Recognition of a PspA-associated domain by a helical minibinder

The site on this PspA-associated domain-containing protein posed a problem of mixed chemistry. Hydrophobic side chains lay among acidic groups, an arginine and a serine-rich loop, so a binder had to cover nonpolar surface while finding partners for the polar groups it buried. The structures and binding effects described here were all predicted by computation, and none was measured.

Target sequence: MIIRIMGEGQFDVENVDQDLLQKYDNQVEDAVNAGNEEAARTALKALHEYVTANGKAVADDYLGSSDVVIPFVDATLAEIAELLTGEGFIPDPA

Starting binder, 63 residues: SPEPFDLLLDVIERLERAGVSSEEIIEIAKRTYRRIVAESGDRSRKVIRLKKMFKIYVRRLRQ

The predicted pose of the binder on its target:
Amino acid sequence: MIIRIMGEGQFDVENVDQDLLQKYDNQVEDAVNAGNEEAARTALKALHEYVTANGKAVADDYLGSSDVVIPFVDATLAEIAELLTGEGFIPDPA
Amino acid sequence: SPEPFDLLLDVIERLERAGVSSEEIIEIAKRTYRRIVAESGDRSRKVIRLKKMFKIYVRRLRQ
Repeated sequence: MIIRIMGEGQFDVENVDQDLLQKYDNQVEDAVNAGNEEAARTALKALHEYVTANGKAVADDYLGSSDVVIPFVDATLAEIAELLTGEGFIPDPA
Repeated sequence: SPEPFDLLLDVIERLERAGVSSEEIIEIAKRTYRRIVAESGDRSRKVIRLKKMFKIYVRRLRQ
């Protein structure tokens, strides 16, 4: 799975803990659904930090598609909500 | 093949790294966006997602 973070680049998360990745994603969705902007920004920052710390950065010249796009760390509540699906940013496994 | 939103975001980010002004980046990105819409239609799932991402990036560039 390739995740693009706006302003940061693309990251390969194939080898990260997938349950933990989903937990961070769920925290963003839960905060947005509660209408809590501070919680949503905190959760988004935690998701960013997890992906950048544990994912493998993809070279800038990579032209392949991203499976997921996560907004800037300073995105507004409305902007976060626009990019969420009913399953957060990251689709739940079947 | 790359998705339209990846192509547009790659263009914007490369221009940012090259030090191009935000105003000029927005103008270039608008032309690229209009071309993608003309080729794909404004109601396609890909274009709807592209519009959301483009709006977010323009807000960032104008800060």

In the starting model, binder helix 1 lay against target Arg4, Ser65 and Ser66, while helix 3 covered target Met6, Val69, Phe72 and Leu83 and reached the nearby acids. Each variant was made from, and compared with, the best design so far, called the reference. All substitutions were in the binder.

E3D+D10T+Y57Q altered a backbone hydrogen bond to target Ser65, a salt bridge to target Arg4 and packing on target Phe72, respectively. The variant ranked about level with the reference and was set aside. Asp3 and Gln57 kept the old contacts and Thr10 hydrogen-bonded to target Arg4, suggesting that position 10 did not need a charge.

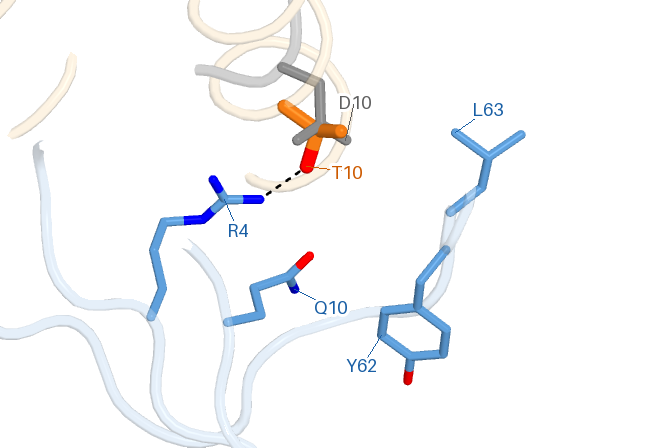
D10T near target Arg4, Gln10, Tyr62 and Leu63, with the old side chain gray, the new one orange and target residues blue. The close-ups each come from a single predicted structure, whose polar contacts are dashed; the text counts only contacts that most of the models share.

In E3S+V11L, binder Glu3 had bonded to target Ser65 through the backbone, and Val11 had no steady contact. Predicted affinity was essentially unchanged, and neither substitution was kept. Ser3 made the same bond, which a backbone can offer with many different side chains.

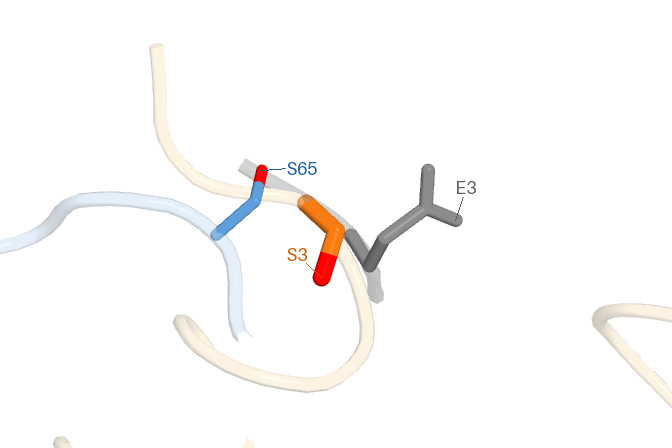
E3S beside target Ser65.

K30E+Y33F changed two helix 2 residues that lay clear of the target. The predicted effect was neutral, so the reference stood. Both replacements also stayed out of the interface.

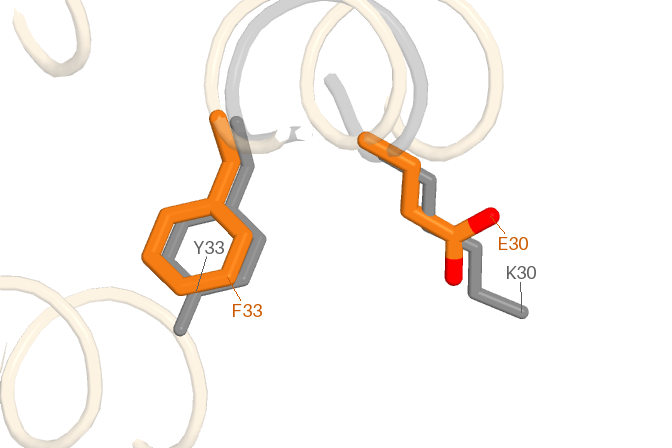
K30E and Y33F, with no target residue close enough to draw.

D10T+Y33F+M53A combined two earlier substitutions with shortening of binder Met53, which had packed on target Met6 and Val69. This variant was predicted to stabilize the complex and became the reference. Ala53 still touched target Met6, binder Leu50 now covered target Val69, and binder Arg59 lost its salt bridge to target Glu79. A smaller side chain may have let helix 3 settle differently, although M53A was never tested alone.

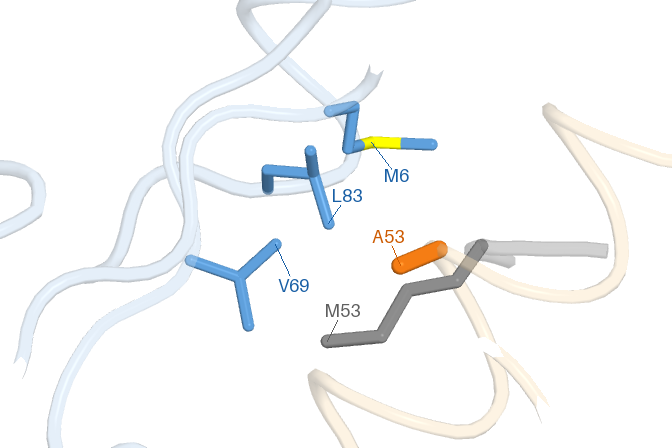
M53A near target Met6, Val69 and Leu83.

L7Q+R49A replaced two marginal contacts: binder Leu7 had grazed target Leu63, and Arg49 had brushed target Leu83, Thr85, Gly88 and Phe89. The modelled interaction got stronger, and both were carried forward. Gln7 remained peripheral, and Ala49 only skimmed target Val69 and Leu83. Removing an unpaired charge beside a nonpolar patch may have helped, but the contacts gave no clear explanation.

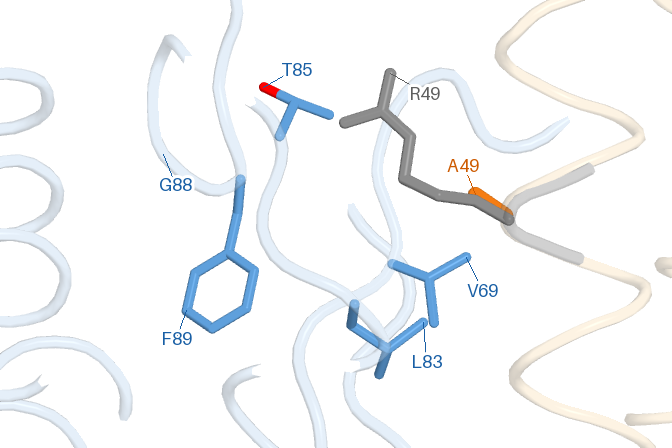
R49A near target Val69, Leu83, Thr85, Gly88 and Phe89.

E3S+D6I+L9Y changed binder Glu3, resting on target Ser65; Asp6, which paired with target Arg4 and hydrogen-bonded to target Ser66; and Leu9, packed on that same arginine. Predicted affinity was far lower, and the variant was discarded. No reliable binding arrangement emerged. Ser3 had been tolerated before, so the likelier causes were loss of the carboxylate or added bulk at position 9.

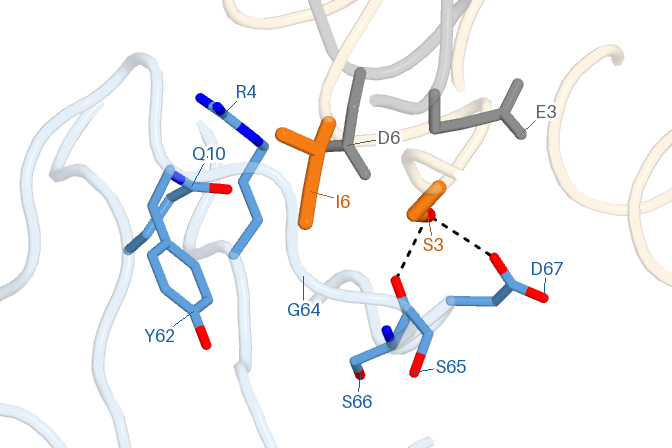
D6I and E3S near target Arg4, Ser65 and Ser66.

L9W+R17K+K52Y involved packing on target Arg4, a salt bridge to target Asp60 and a hydrogen bond to the backbone of target Glu82, in that order. It ranked far worse and was dropped. The model could not place the binder with confidence. Either aromatic ring might have crowded the interface, but their effects could not be separated.

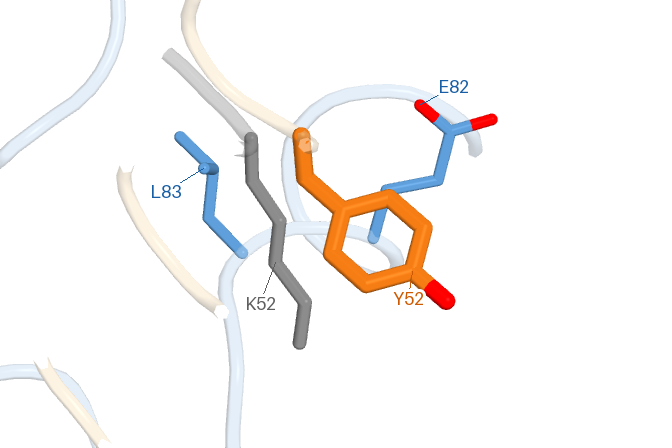
K52Y beside target Glu82 and Leu83.

Before K46E+V47A+L50Y, binder Lys46 formed a salt bridge with target Asp67, Val47 made no lasting contact, and Leu50 packed on target Val69. The predicted effect was strongly negative, leaving the reference in place. Glu46 lost touch with the target, while Tyr50 stayed on target Val69 and bonded to the backbone of target Ser66. Binder Lys52 and Ile56 both lost contact with target Glu82, so the larger ring may have displaced helix 3.

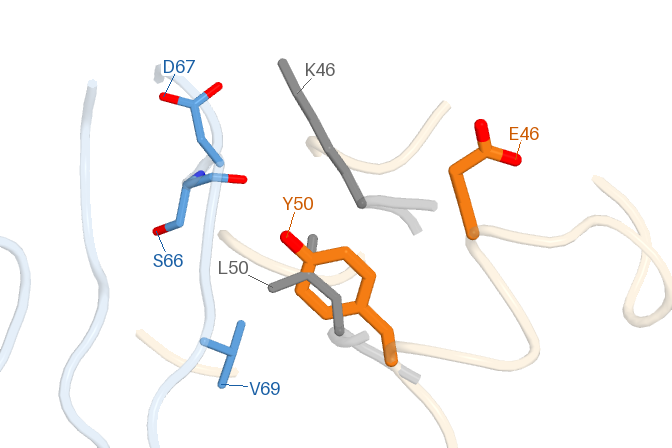
L50Y and K46E near target Ser66, Asp67 and Val69.

D6N+L9Q put amides in place of the binder aspartate and leucine that met target Arg4. The variant was predicted to destabilize the complex greatly and was rejected. Its binding position was too uncertain to interpret. Asparagine has nearly the shape of aspartate, which suggested that the charge mattered, unless the loss of nonpolar packing at position 9 was responsible.

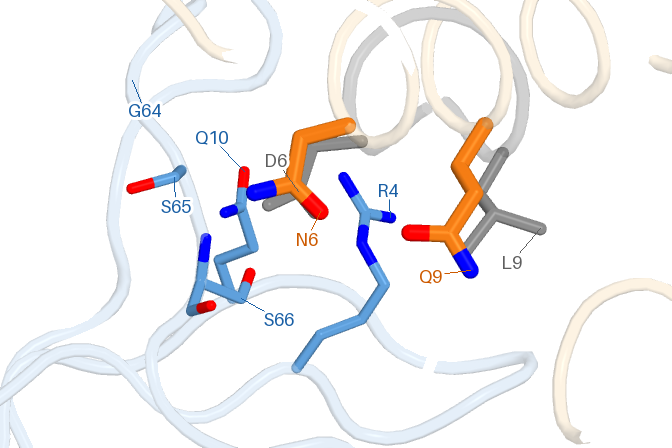
D6N and L9Q near target Arg4, Ser65 and Ser66.

P2H+I56L changed binder Pro2, which lay on target Leu63, and Ile56, which packed among target Met6, Phe72, Glu79, Glu82 and Leu83. The modelled interaction got weaker, and the pair was not retained. His2 only grazed target Ser65, and Leu56 no longer reached target Glu82 or Leu83. Isoleucine's branching may have fitted better, though losing the proline could also have contributed.

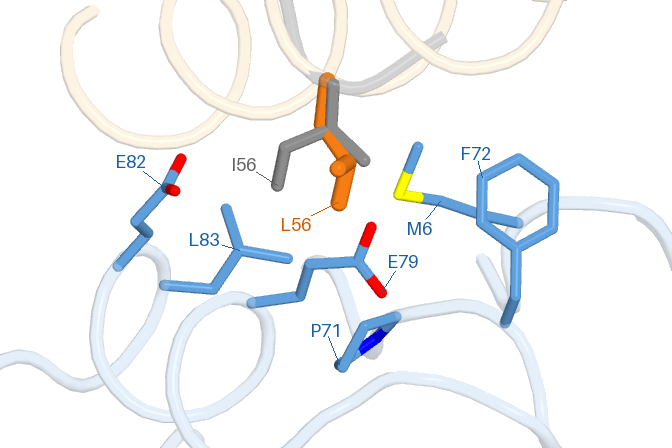
I56L among target Met6, Phe72, Glu79, Glu82 and Leu83.

D6R+A49Y reversed the binder charge facing target Arg4 and enlarged the alanine near target Val69 and Leu83. It ranked far below the reference and was abandoned. Arg6 paired with target Asp67 instead, and Tyr49 packed on target Val68, Val69 and Leu83. These new contacts evidently did not compensate for losing the bridge to target Arg4, or for possible crowding by the ring.

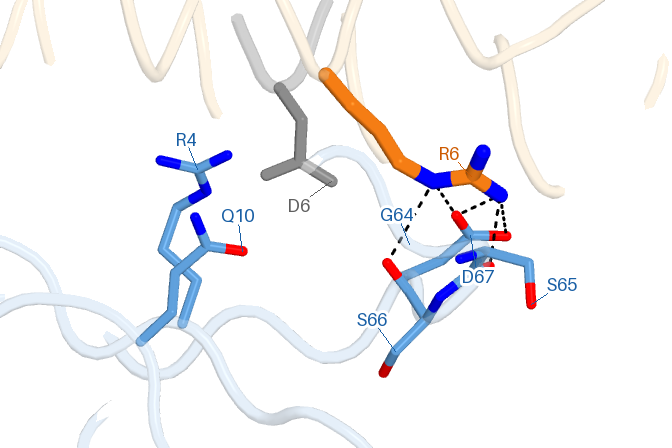
D6R near target Arg4, Ser66 and Asp67.

P2H+R60L again replaced the binder proline, together with Arg60, which lay on target Phe72 and formed salt bridges with target Asp74 and Glu79. Predicted affinity was much lower, so the reference remained. No dependable model of the complex resulted. His2 had previously been compatible with a bound arrangement, pointing toward Leu60, which could offer packing but no ion pairing.

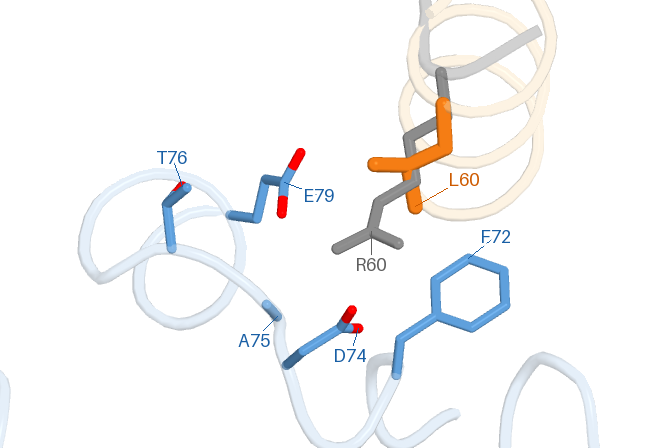
R60L near target Phe72, Asp74 and Glu79.

E3Q+R45V+K46R altered binder Glu3 on target Ser65, Arg45 against target Thr85 and Pro91, and Lys46 at target Asp67. The ranking scarcely moved, and nothing was carried forward. Gln3 kept its packing, Val45 left the interface, and Arg46 preserved the salt bridge while spreading over target Ser65 and Ser66. The gains and losses may have cancelled, or each may have been small.

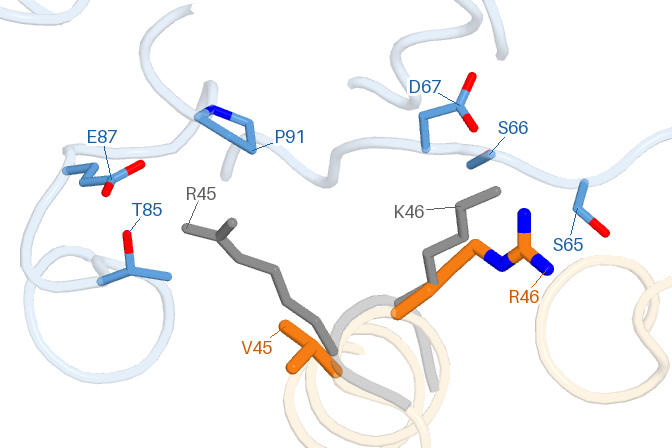
K46R and R45V near target Ser65, Ser66, Asp67, Thr85 and Pro91.

E24K+R35E+G41K changed helix 2 and the following loop, at positions with no steady target contact. The predicted effect was positive, and this variant became the reference. The new residues made no steady contact either, so the interface did not explain the gain. A more positive net charge facing an acidic target, or an effect on the binder's fold, was possible.

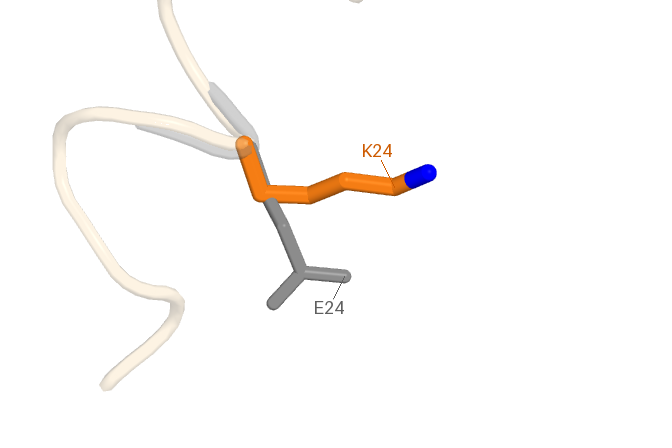
E24K, with no target residue close enough to draw.

K46L+K52R replaced the binder lysines that paired with target Asp67 and bonded to the backbone of target Glu82. Predicted affinity stayed about the same, and the variant was not adopted. Leu46 packed on target Asp67, and Arg52 kept the hydrogen bond. The salt bridge at position 46 thus appeared dispensable.

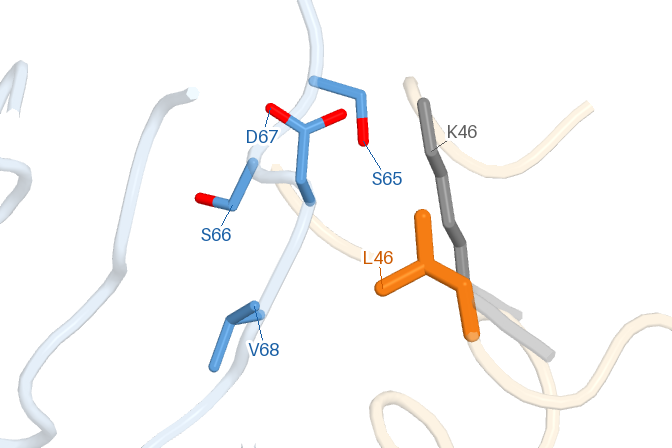
K46L near target Ser65, Ser66, Asp67 and Val68.

K46E+K52R changed the same lysines, this time with an acid at position 46. The modelled interaction grew stronger, and the variant took over as the reference. Glu46 sat against target Asp67 despite their like charges, Arg52 held its bond, and binder Arg45 gained a hydrogen bond to the backbone of target Asp67 and packing on target Pro91. Glu46 may have helped position that arginine. The result also made K46E an unlikely sole cause of the earlier loss with V47A+L50Y.

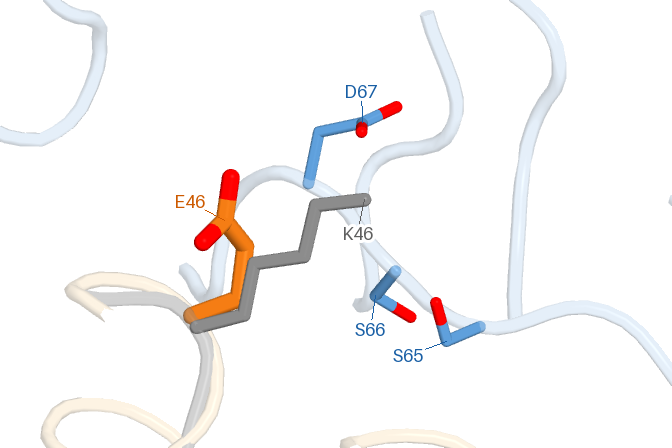
K46E near target Ser65, Ser66 and Asp67.

In E3N+A49I+K51R, binder Glu3 had packed on target Gly64 and Ser65, Ala49 had skimmed target Val69 and Leu83, and Lys51 had no steady partner. The variant ranked worse and was set aside. Asn3 bonded to target Ser65 through the backbone, and Ile49 packed on target Val69, Leu83 and Thr85, but binder Arg45 and Glu46 lost their hold on target Asp67. Bulk at position 49 may have disturbed these neighbors.

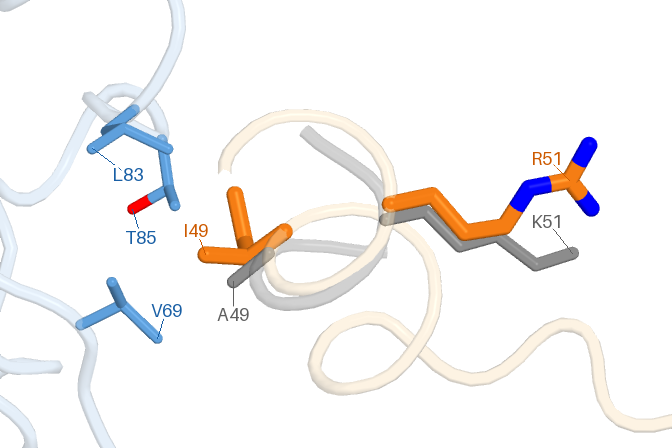
A49I and K51R, shown with target Val69, Leu83 and Thr85.

E3N+V47A+Y57W changed Glu3 again, the noncontacting Val47, and binder Tyr57, which packed on target Met6 and Phe72 and bonded to the backbone of target Gly7. It was predicted to destabilize the complex and was not kept. Trp57 retained the packing but lost the hydrogen bond, a plausible cost. However, E3N and V47A had each appeared in another lower-ranked variant, leaving the cause uncertain.

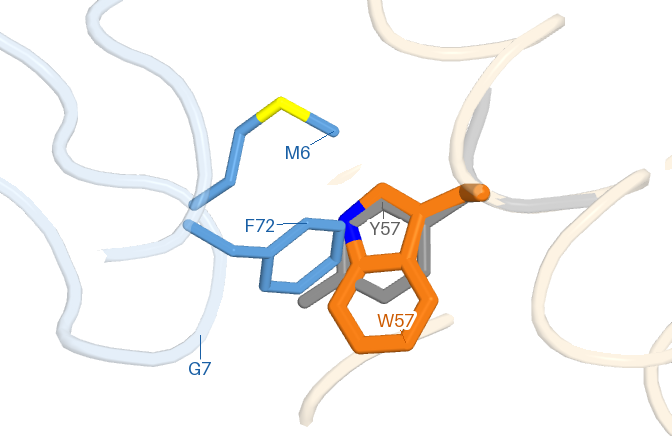
Y57W near target Met6, Gly7 and Phe72.

F33Y+E39A restored one binder tyrosine and removed an acid, both away from the target. The predicted effect was negligible, and the reference was retained. Neither new residue engaged the target, consistent with the earlier tolerance of either ring at position 33.

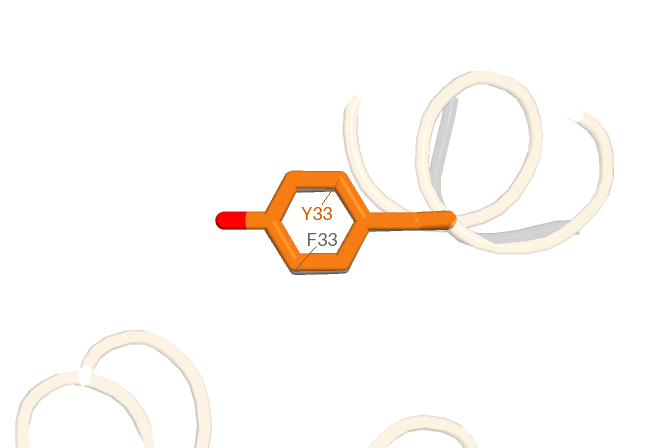
F33Y, with no target residue close enough to draw.

The best design was therefore the reference reached with K46E+K52R, carrying L7Q+D10T+E24K+Y33F+R35E+G41K+K46E+R49A+K52R+M53A. It ranked far better than the start, and its interface was predicted with confidence.

Final sequence: SPEPFDQLLTVIERLERAGVSSEKIIEIAKRTFREIVAESKDRSREVIALKRAFKIYVRRLRQ

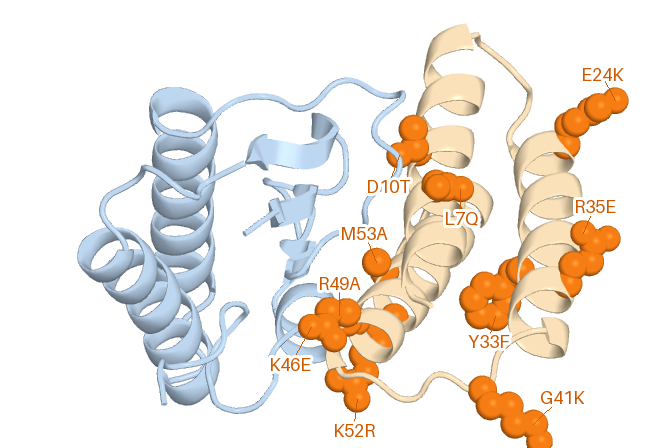
The final complex, with the target pale blue, the binder pale orange and side chains that differ from the start as orange spheres.

The predictions favored a binder with a charged anchor on each contacting helix: Asp6 against target Arg4 and Ser66, and Arg60 across target Phe72, Asp74 and Glu79. They favored moderately sized hydrophobic residues for packing, with Leu9 on target Arg4, Leu50 on target Val69 and Ile56 among target Met6, Phe72 and Leu83, together with alanine at binder positions 49 and 53. Binder Tyr57 supplied both packing and a hydrogen bond, and Arg14 and Arg17 met target Asp60, while positions 10 and 46 did not need salt bridges. Variants that removed either anchor's charge, or added bulk at positions 9, 49 or 50, were disfavored even where they gained contacts. Because substitutions always came in groups, these preferences remained inferences.